# Nanobody mutations against a DUF7674 domain-containing protein

The target was a DUF7674 domain-containing protein from *Promicromonospora citrea*.

Target sequence: MNSAERTVVDLVREIPYFEDVLLAHSFAPDVVLPHVFFSLVLEEVMADFNSSANSFDRAALFAFLERCLAGRQEEVVEVVTTSFIDDLPWPGQEGEEIVDELPPLLAEEYRRSHSTG

Starting nanobody (VHH), numbered sequentially along the chain: QVQLQESGGGTVQPGGSLKLSCSAAPEIASSITKVGWFRQAPGQEREFVAGINLRLGITYYADSVKGRFTISRDNAMNAVYLQMNSVKAEDTAVYYCAARAVLYTGGEFERKLYWGQGTQVTVSS

Co-folded model of the target and the binder:
């Protein structure tokens, strides 16, 4: 199991709310697809944020992702940036206010990837 | 070299329809993971209109265009479209296609955001 696949497992262990996302992300239950998983985590985060449901600890999720970036493992950084950060709302898109909740490394990556020129 | 090319802009009457296309240079087409449409009216900042995540097929819309515009893809044509229906004067703008790509060079990855040159849409009575 590579580092990105292990990170998926570690996220679900730390935040059990995402166990259903893990179960739904692949047709094969013993196959881990990190890019699909984190894309679905983003969708769940935005649905929860936009409805104000507060169904899970969002600060804990962002702290987890911050540690992923700080760890500097290329496969983990690639997944977090390309499948979570880059899909966060653009300025003017519904839910853009979630950006105010990002810790420093996530916020820096968001700003790099969401410049309109 | 032009990496993204928009087409389909023009003049349309209020309530009318127009279809914009975005195509990518072959060198980057297979690396694209997300496509978005943005627009900029004179004196305004460029604003998000619609986006599609190509991996999951999930689409996103600005509130101002929900129910009127549809973003879609055509894998056979390697193209992404913005179908604009029930257009209003406030839709007048230059429309830009943007694409996110993940490229590998020398064993490293690089995240790129490509922009097209823009296509003018004018809604006039």
């Amino acid at each position: 199991m590579n580092s990105a696949e292990r990170t998926v497992v570690d996220l679900v262990r730390e935040i059990p709310y995402f166990e259903d996302v893990l179960l739904a992300h692949s047709f094969a239950p013993d196959v881990v697809l990190p890019h699909v998983f984190f894309s679905l985590v983003l969708e769940e985060v935005m649905a929860d944020f936009n409805s104000s449901a507060n169904s899970f600890d969002r600060a804990a999720l962002f702290a987890f992702l911050e540690r992923c970036l700080a760890g500097r493992q290329e496969e983990v950084v690639e997944v977090v940036t390309t499948s979570f950060i880059d899909d966060l709302p653009w300025p003017g898109q519904e839910g853009e206010e979630i950006v105010d909740e990002l810790p420093p490394l996530l916020a820096e990556e968001y700003r790099r990837s969401h410049s309109t020129g | 070299q032009v990496q993204l090319q928009e087409s389909g802009g023009g003049t349309v009457q209020p309530g009318g329809s127009l279809k914009l296309s975005c195509s990518a240079a072959p060198e980057i087409a297979s690396s694209i993971t997300k496509v978005g449409w943005f627009r900029q009216a004179p004196g305004q900042e460029r604003e998000f209109v619609a986006g599609i995540n190509l991996r999951l097929g999930i689409t996103y819309y600005a509130d101002s265009v929900k129910g009127r515009f549809t973003i879609s893809r055509d894998n056979a044509m390697n193209a992404v479209y913005l179908q604009m229906n029930s257009v209003k004067a406030e839709d007048t703008a230059v429309y830009y296609c943007a694409a996110r790509a993940v490229l590998y060079t020398g064993g490293e990855f690089e995240r790129k955001l490509y922009w097209g040159q823009g296509t003018q849409v004018t809604v006039s009575s």

All structures and outcomes reported here were computed, and no affinity was measured.

## Y104R and E108S

With the CDR3 mutations Y104R and E108S, predicted affinity rose over the starting design. The nanobody's Y104 had lain against target E78 and hydrogen-bonded to it, whereas R104 formed a salt bridge there. Position 108 only grazed target E74 before and after, and nanobody Y60 lost contact with target E43. Adding a positive charge and removing a negative one plausibly suited this acidic helix, although neither mutation was tested alone. The mutant became the baseline.

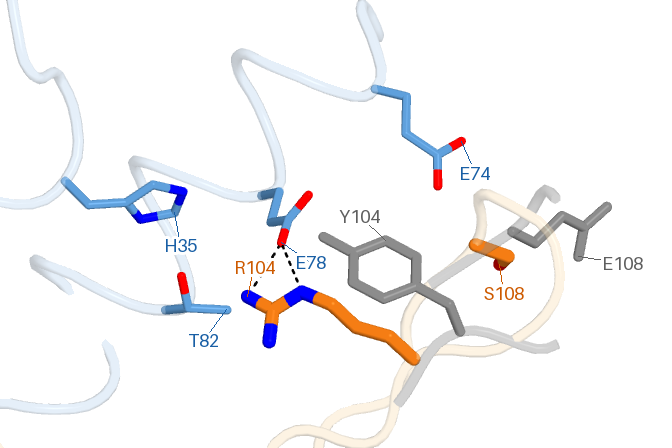
Y104R and E108S near target E74 and E78, with old side chains in gray, new ones in orange and target residues in blue. Only one of the repeated predictions is pictured each time, with dashes for its possible hydrogen bonds; the text follows the consensus of the predictions, so the two can differ.

## Y60V and F109V

Combining Y60V in CDR2 with F109V in CDR3 sharply lowered predicted affinity. In the baseline, Y60 rested against target Q93, and F109 covered target E74, V77, E78 and T82. The mutant could not be placed reliably on the target. Valine probably offered too little surface to replace one or both rings, and the baseline was kept.

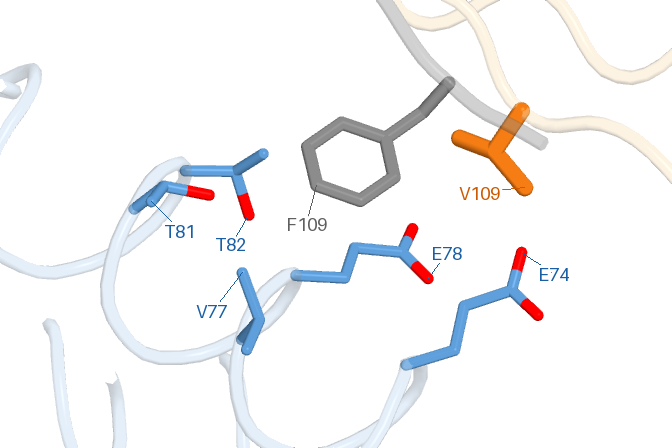
F109V beside target E74, V77, E78 and T82.

## L56R

Predicted affinity rose with L56R in CDR2. Leucine had offered only nonpolar contact to target E43, while arginine kept the contact and added a salt bridge. Pairing with this carboxylate apparently outweighed nanobody I58's loss of contact with the same residue. R56 was carried into the new baseline.

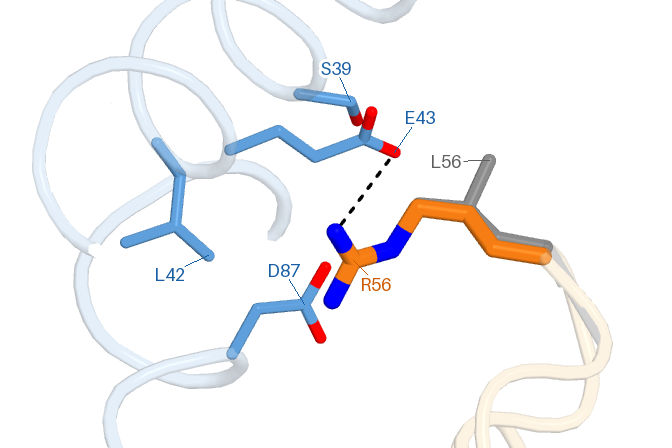
L56R near target S39 and E43.

## L113W

The CDR3 mutation L113W caused a large fall in predicted affinity. The nanobody's leucine had nestled against target W90, H114 and S115. Tryptophan retained W90 and hydrogen-bonded to the backbone of target S113, but gave up H114 and S115. Nanobody K34 also lost its hydrogen bonds to target H114 and the L88 backbone, suggesting that the bulky ring disturbed the surrounding fit. The baseline retained L113.

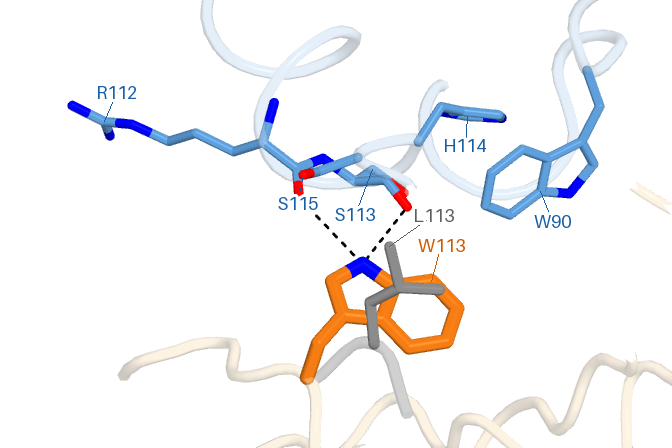
L113W among target W90, S113, H114 and S115.

## K34N

Predicted affinity fell when K34N was introduced in CDR1. Lysine had lain along target W90 and donated hydrogen bonds to H114 and the backbones of D86 and L88. Asparagine bonded only to target D87, and nanobody R100 lost its salt bridge to target D86. The shorter, neutral side chain probably could not serve the same cluster of acceptors, and the mutation was dropped.

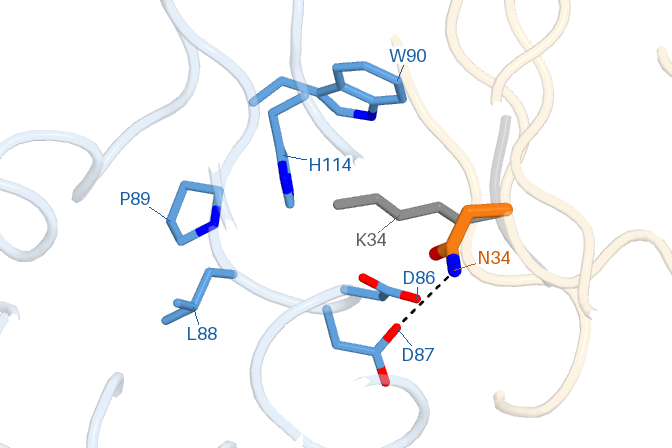
K34N near target D86, D87, L88, W90 and H114.

## K34E

Reversing the charge with K34E reduced predicted affinity steeply. No dependable binding geometry emerged to replace the lysine's network. Glutamate cannot donate those hydrogen bonds and would probably be repelled by target D86 and D87. The baseline stood.

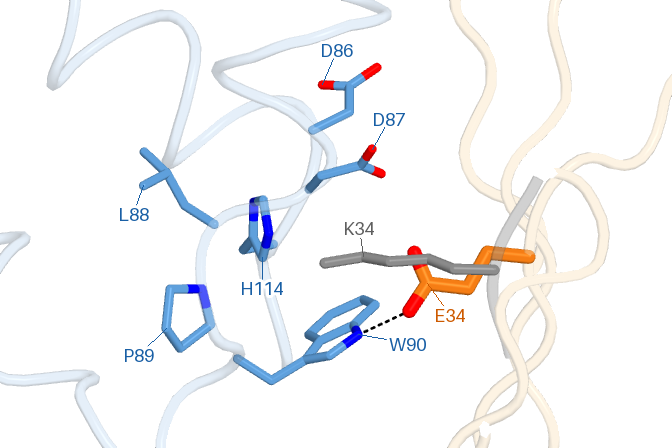
K34E near target D86, D87, L88 and H114.

## Y60R and R111G

Predicted affinity fell far below the baseline for the mutant carrying Y60R and, in CDR3, R111G. Besides replacing the tyrosine at target Q93, it removed an arginine that had stretched across target T81 and T82, formed salt bridges with D86 and E109, and bonded to the E109 backbone. The mutant's placement was uncertain. Glycine could supply none of those side-chain interactions, but its effect was not separable from that of Y60R. Neither mutation was retained.

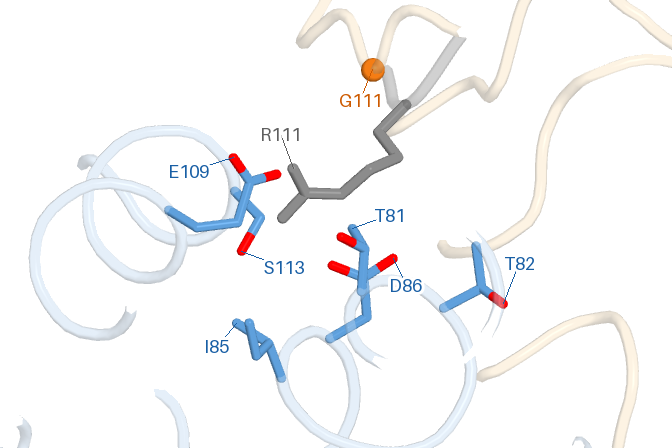
R111G near target T81, T82, D86 and E109.

## V35L

V35L in CDR1 brought a large drop in predicted affinity. Valine had only brushed target W90, and leucine made no lasting contact. The neighbouring nanobody K34, however, lost its hold on target W90 and the D86 and L88 backbones. The larger side chain may therefore have acted indirectly by shifting the lysine. V35 was kept.

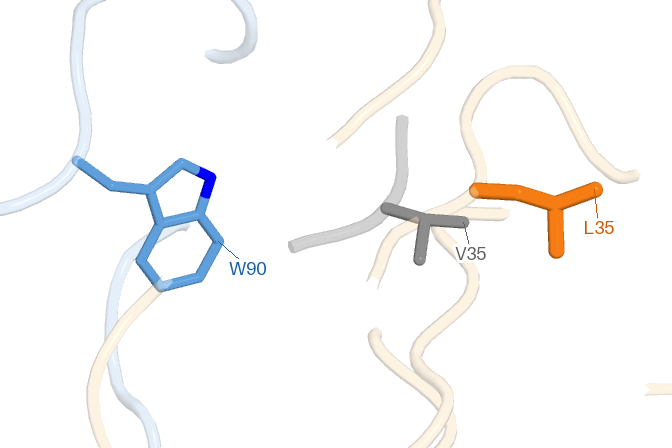
V35L near target W90.

## R55N

With R55N in CDR2, predicted affinity fell substantially. The baseline arginine made only marginal contact with target S39, T82, S83 and D87, and asparagine engaged nothing consistently. Such light contacts did not explain the size of the loss, although reach and positive charge near D87 may have mattered. The baseline was unchanged.

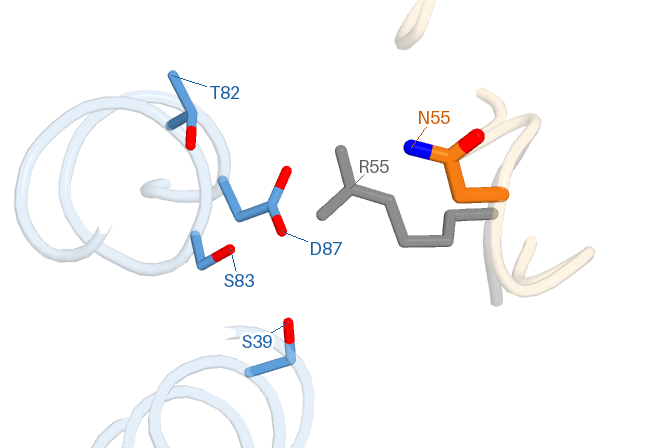
R55N near target S39, T82, S83 and D87.

## F109W

Enlarging the ring with F109W also lowered predicted affinity greatly. Phenylalanine had lain across target V77, E78 and T82. Tryptophan kept V77 and E78 and gained a hydrogen bond to E74, but left T82. The new bond evidently did not compensate, perhaps because the larger ring fitted this helix less well. F109 remained.

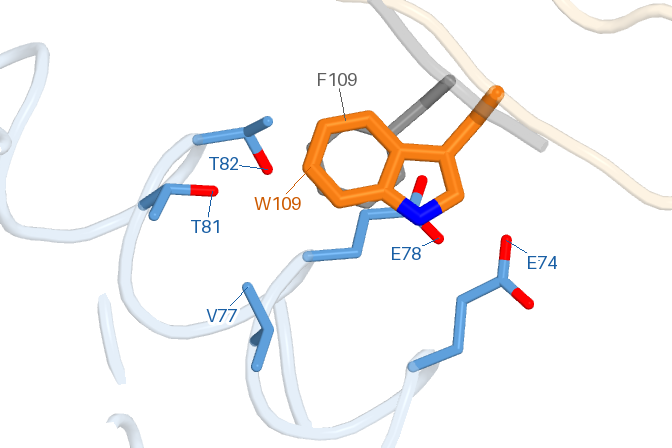
F109W against target E74, V77, E78 and T82.

## S108K and L113F

The CDR3 pair S108K and L113F produced a steep fall in predicted affinity. K108, like serine, only skimmed target E74. F113 preserved leucine's contacts with target W90, H114 and S115 and added target S113, while nanobody R100 lost contact with W90. Crowding by an aromatic ring would agree with the L113W result, but S108K could also have contributed. Both were discarded.

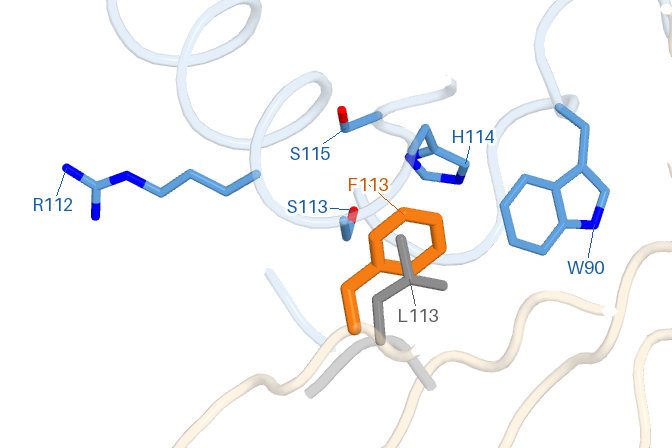
L113F among target W90, S113, H114 and S115.

## N53D and R56N

Predicted affinity dropped markedly with N53D and R56N in CDR2. N53 had hydrogen-bonded to target D87, and R56 had paired with target E43. The mutant yielded no trustworthy complex. It brought a carboxylate toward D87 and withdrew the positive charge from E43, either of which could have been harmful. The baseline was retained.

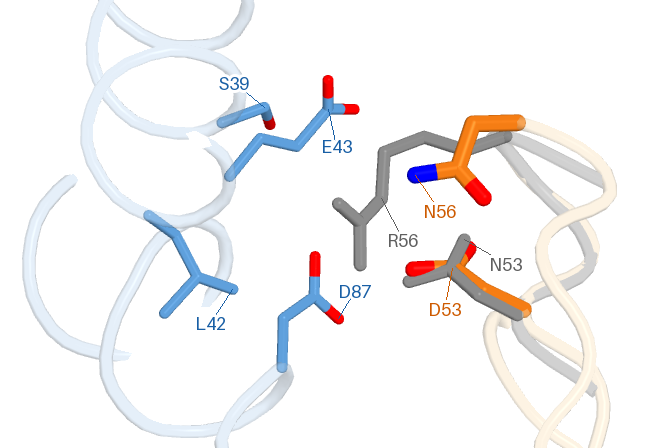
N53D and R56N near target D87 and E43, with the mutant laid onto the baseline's pose.

## R55H

R55H left predicted affinity far lower than the baseline. Histidine, shorter and mostly neutral, did not sustain even arginine's light contacts around target S83 and D87. Nanobody K34 also exchanged target W90 and the D86 and L88 backbones for D87 and the T82 backbone. As with R55N, the result suggested that arginine mattered more than its contacts implied, and it was kept.

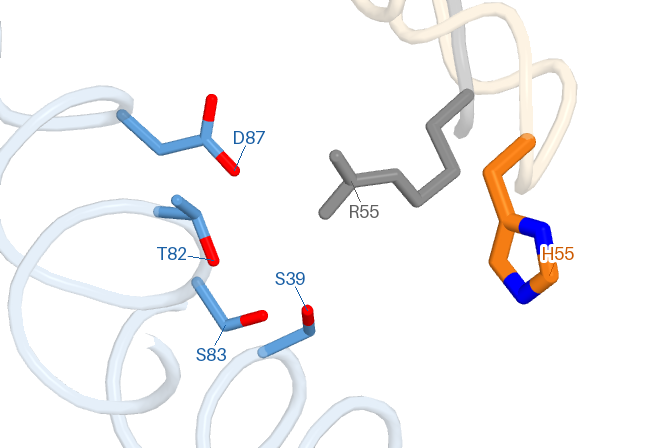
R55H near target S39, T82, S83 and D87.

## Y60F

Removing a hydroxyl through Y60F cut predicted affinity severely. Tyrosine had leaned on target Q93, whereas the mutant had no reliable docked position. The baseline showed no hydrogen bond from that hydroxyl to the target, so the contacts left the loss unexplained. Y60 stayed.

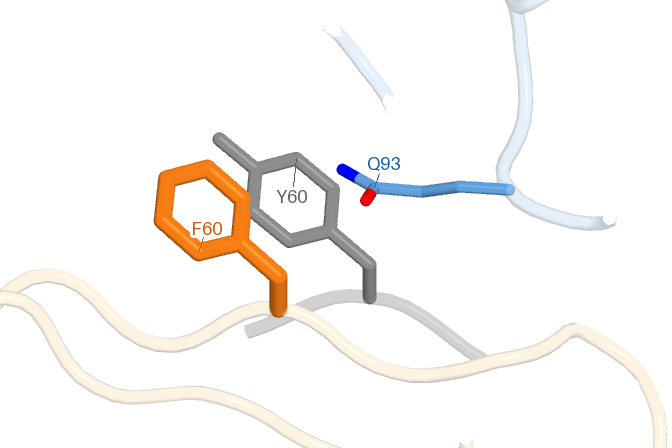
Y60F beside target Q93.

## Y60N

A large fall in predicted affinity followed Y60N as well. Asparagine lost the contact with target Q93, and nanobody K34 moved from its baseline partners to target D87 and the T82 backbone. Since neither a plain ring nor a small polar group sufficed, the position appeared to need the whole tyrosine. The mutant was set aside.

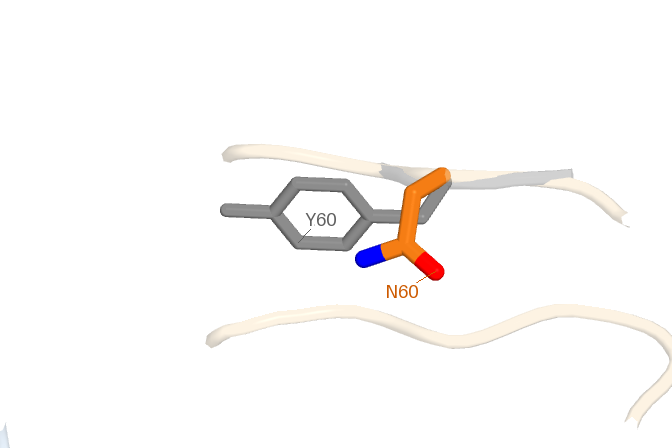
Y60N, with the baseline nanobody laid onto the mutant's pose and no target residue close enough to be drawn.

## K34R

K34R preserved the charge, yet predicted affinity fell heavily. Arginine kept the bond to the target D86 backbone and gained the T82 backbone and a salt bridge with D87, but lost L88, W90 and H114. Nanobody A98 and L113 also lost contact with target W90 and H114, respectively. Together with K34N and K34E, this suggested that the site required lysine's geometry as well as its charge. The baseline kept K34.

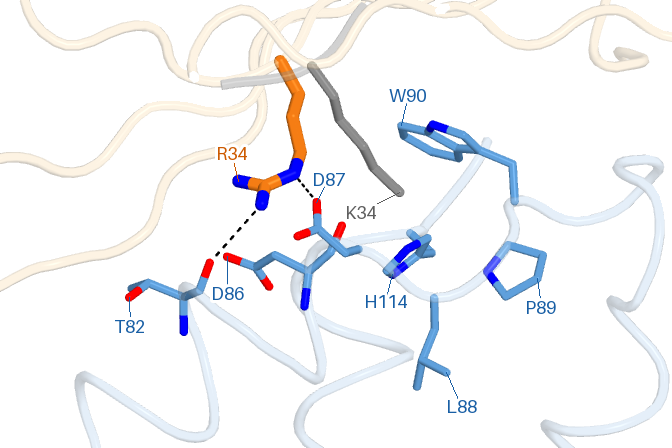
K34R near target T82, D86, D87, L88, W90 and H114.

## R100I

Predicted affinity rose with R100I in CDR3. Arginine had formed a salt bridge with target D86, touched W90 and S113, and bonded to the S113 backbone. Isoleucine gave up the polar interactions but fitted against target D86, W90, S113 and H114, while nanobody R111 gained a hydrogen bond to target S113. A compact hydrophobic group probably suited the space beside W90, especially with nanobody K34 and R111 already engaging D86. This mutant became the baseline.

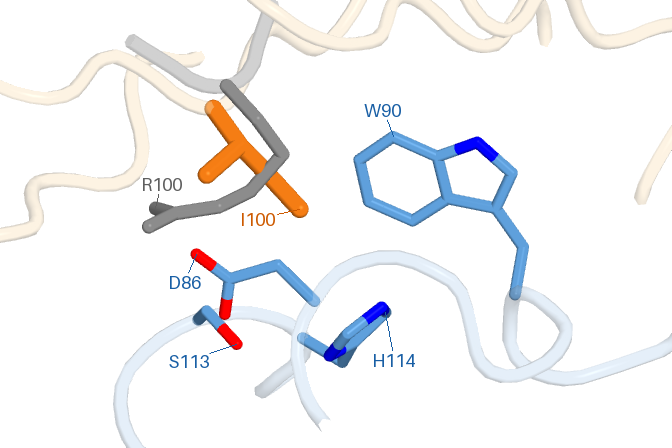
R100I among target D86, W90, S113 and H114.

## Final design and target preferences

The best design carried L56R, R100I, Y104R and E108S. Its predicted affinity was far above that of the starting nanobody, and its interface was modelled with confidence.

Final sequence: QVQLQESGGGTVQPGGSLKLSCSAAPEIASSITKVGWFRQAPGQEREFVAGINLRRGITYYADSVKGRFTISRDNAMNAVYLQMNSVKAEDTAVYYCAAIAVLRTGGSFERKLYWGQGTQVTVSS

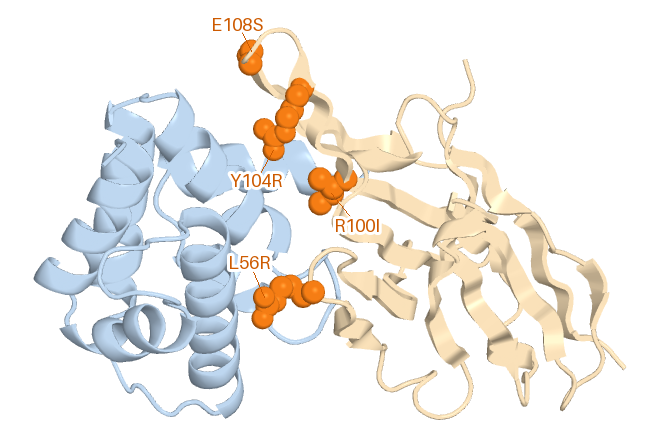
The final complex, with the target in pale blue, the nanobody in pale orange and side chains that differ from the start as orange spheres.

The predictions favored arginines facing the target's acidic helical residues: R56 at E43, R104 at E78, and R111 at D86 and E109. R104 and R111 were changed only alongside other positions, so their individual contributions remained uncertain. Nanobody N53 and R55 both engaged target D87 in the final model, where R55 also hydrogen-bonded to target S39, S83 and the T82 backbone.

Around target W90, the predictions favored close hydrophobic fit, supplied by nanobody I100, L113 and A98 with framework F38 and F48. Lysine was preferred at nanobody position 34 for bonding to target H114 and the D86 and L88 backbones. Tyrosine at position 60 suited target Q93, and phenylalanine at 109 suited the helix around target V77 and T82.

The predictions argued against extra bulk at nanobody positions 35, 109 and 113, shorter side chains at 55, acidic groups near target D86 and D87, and even conservative replacements of K34 or Y60. A new salt bridge or hydrogen bond was no guarantee of higher predicted affinity when it came at the cost of the surrounding fit.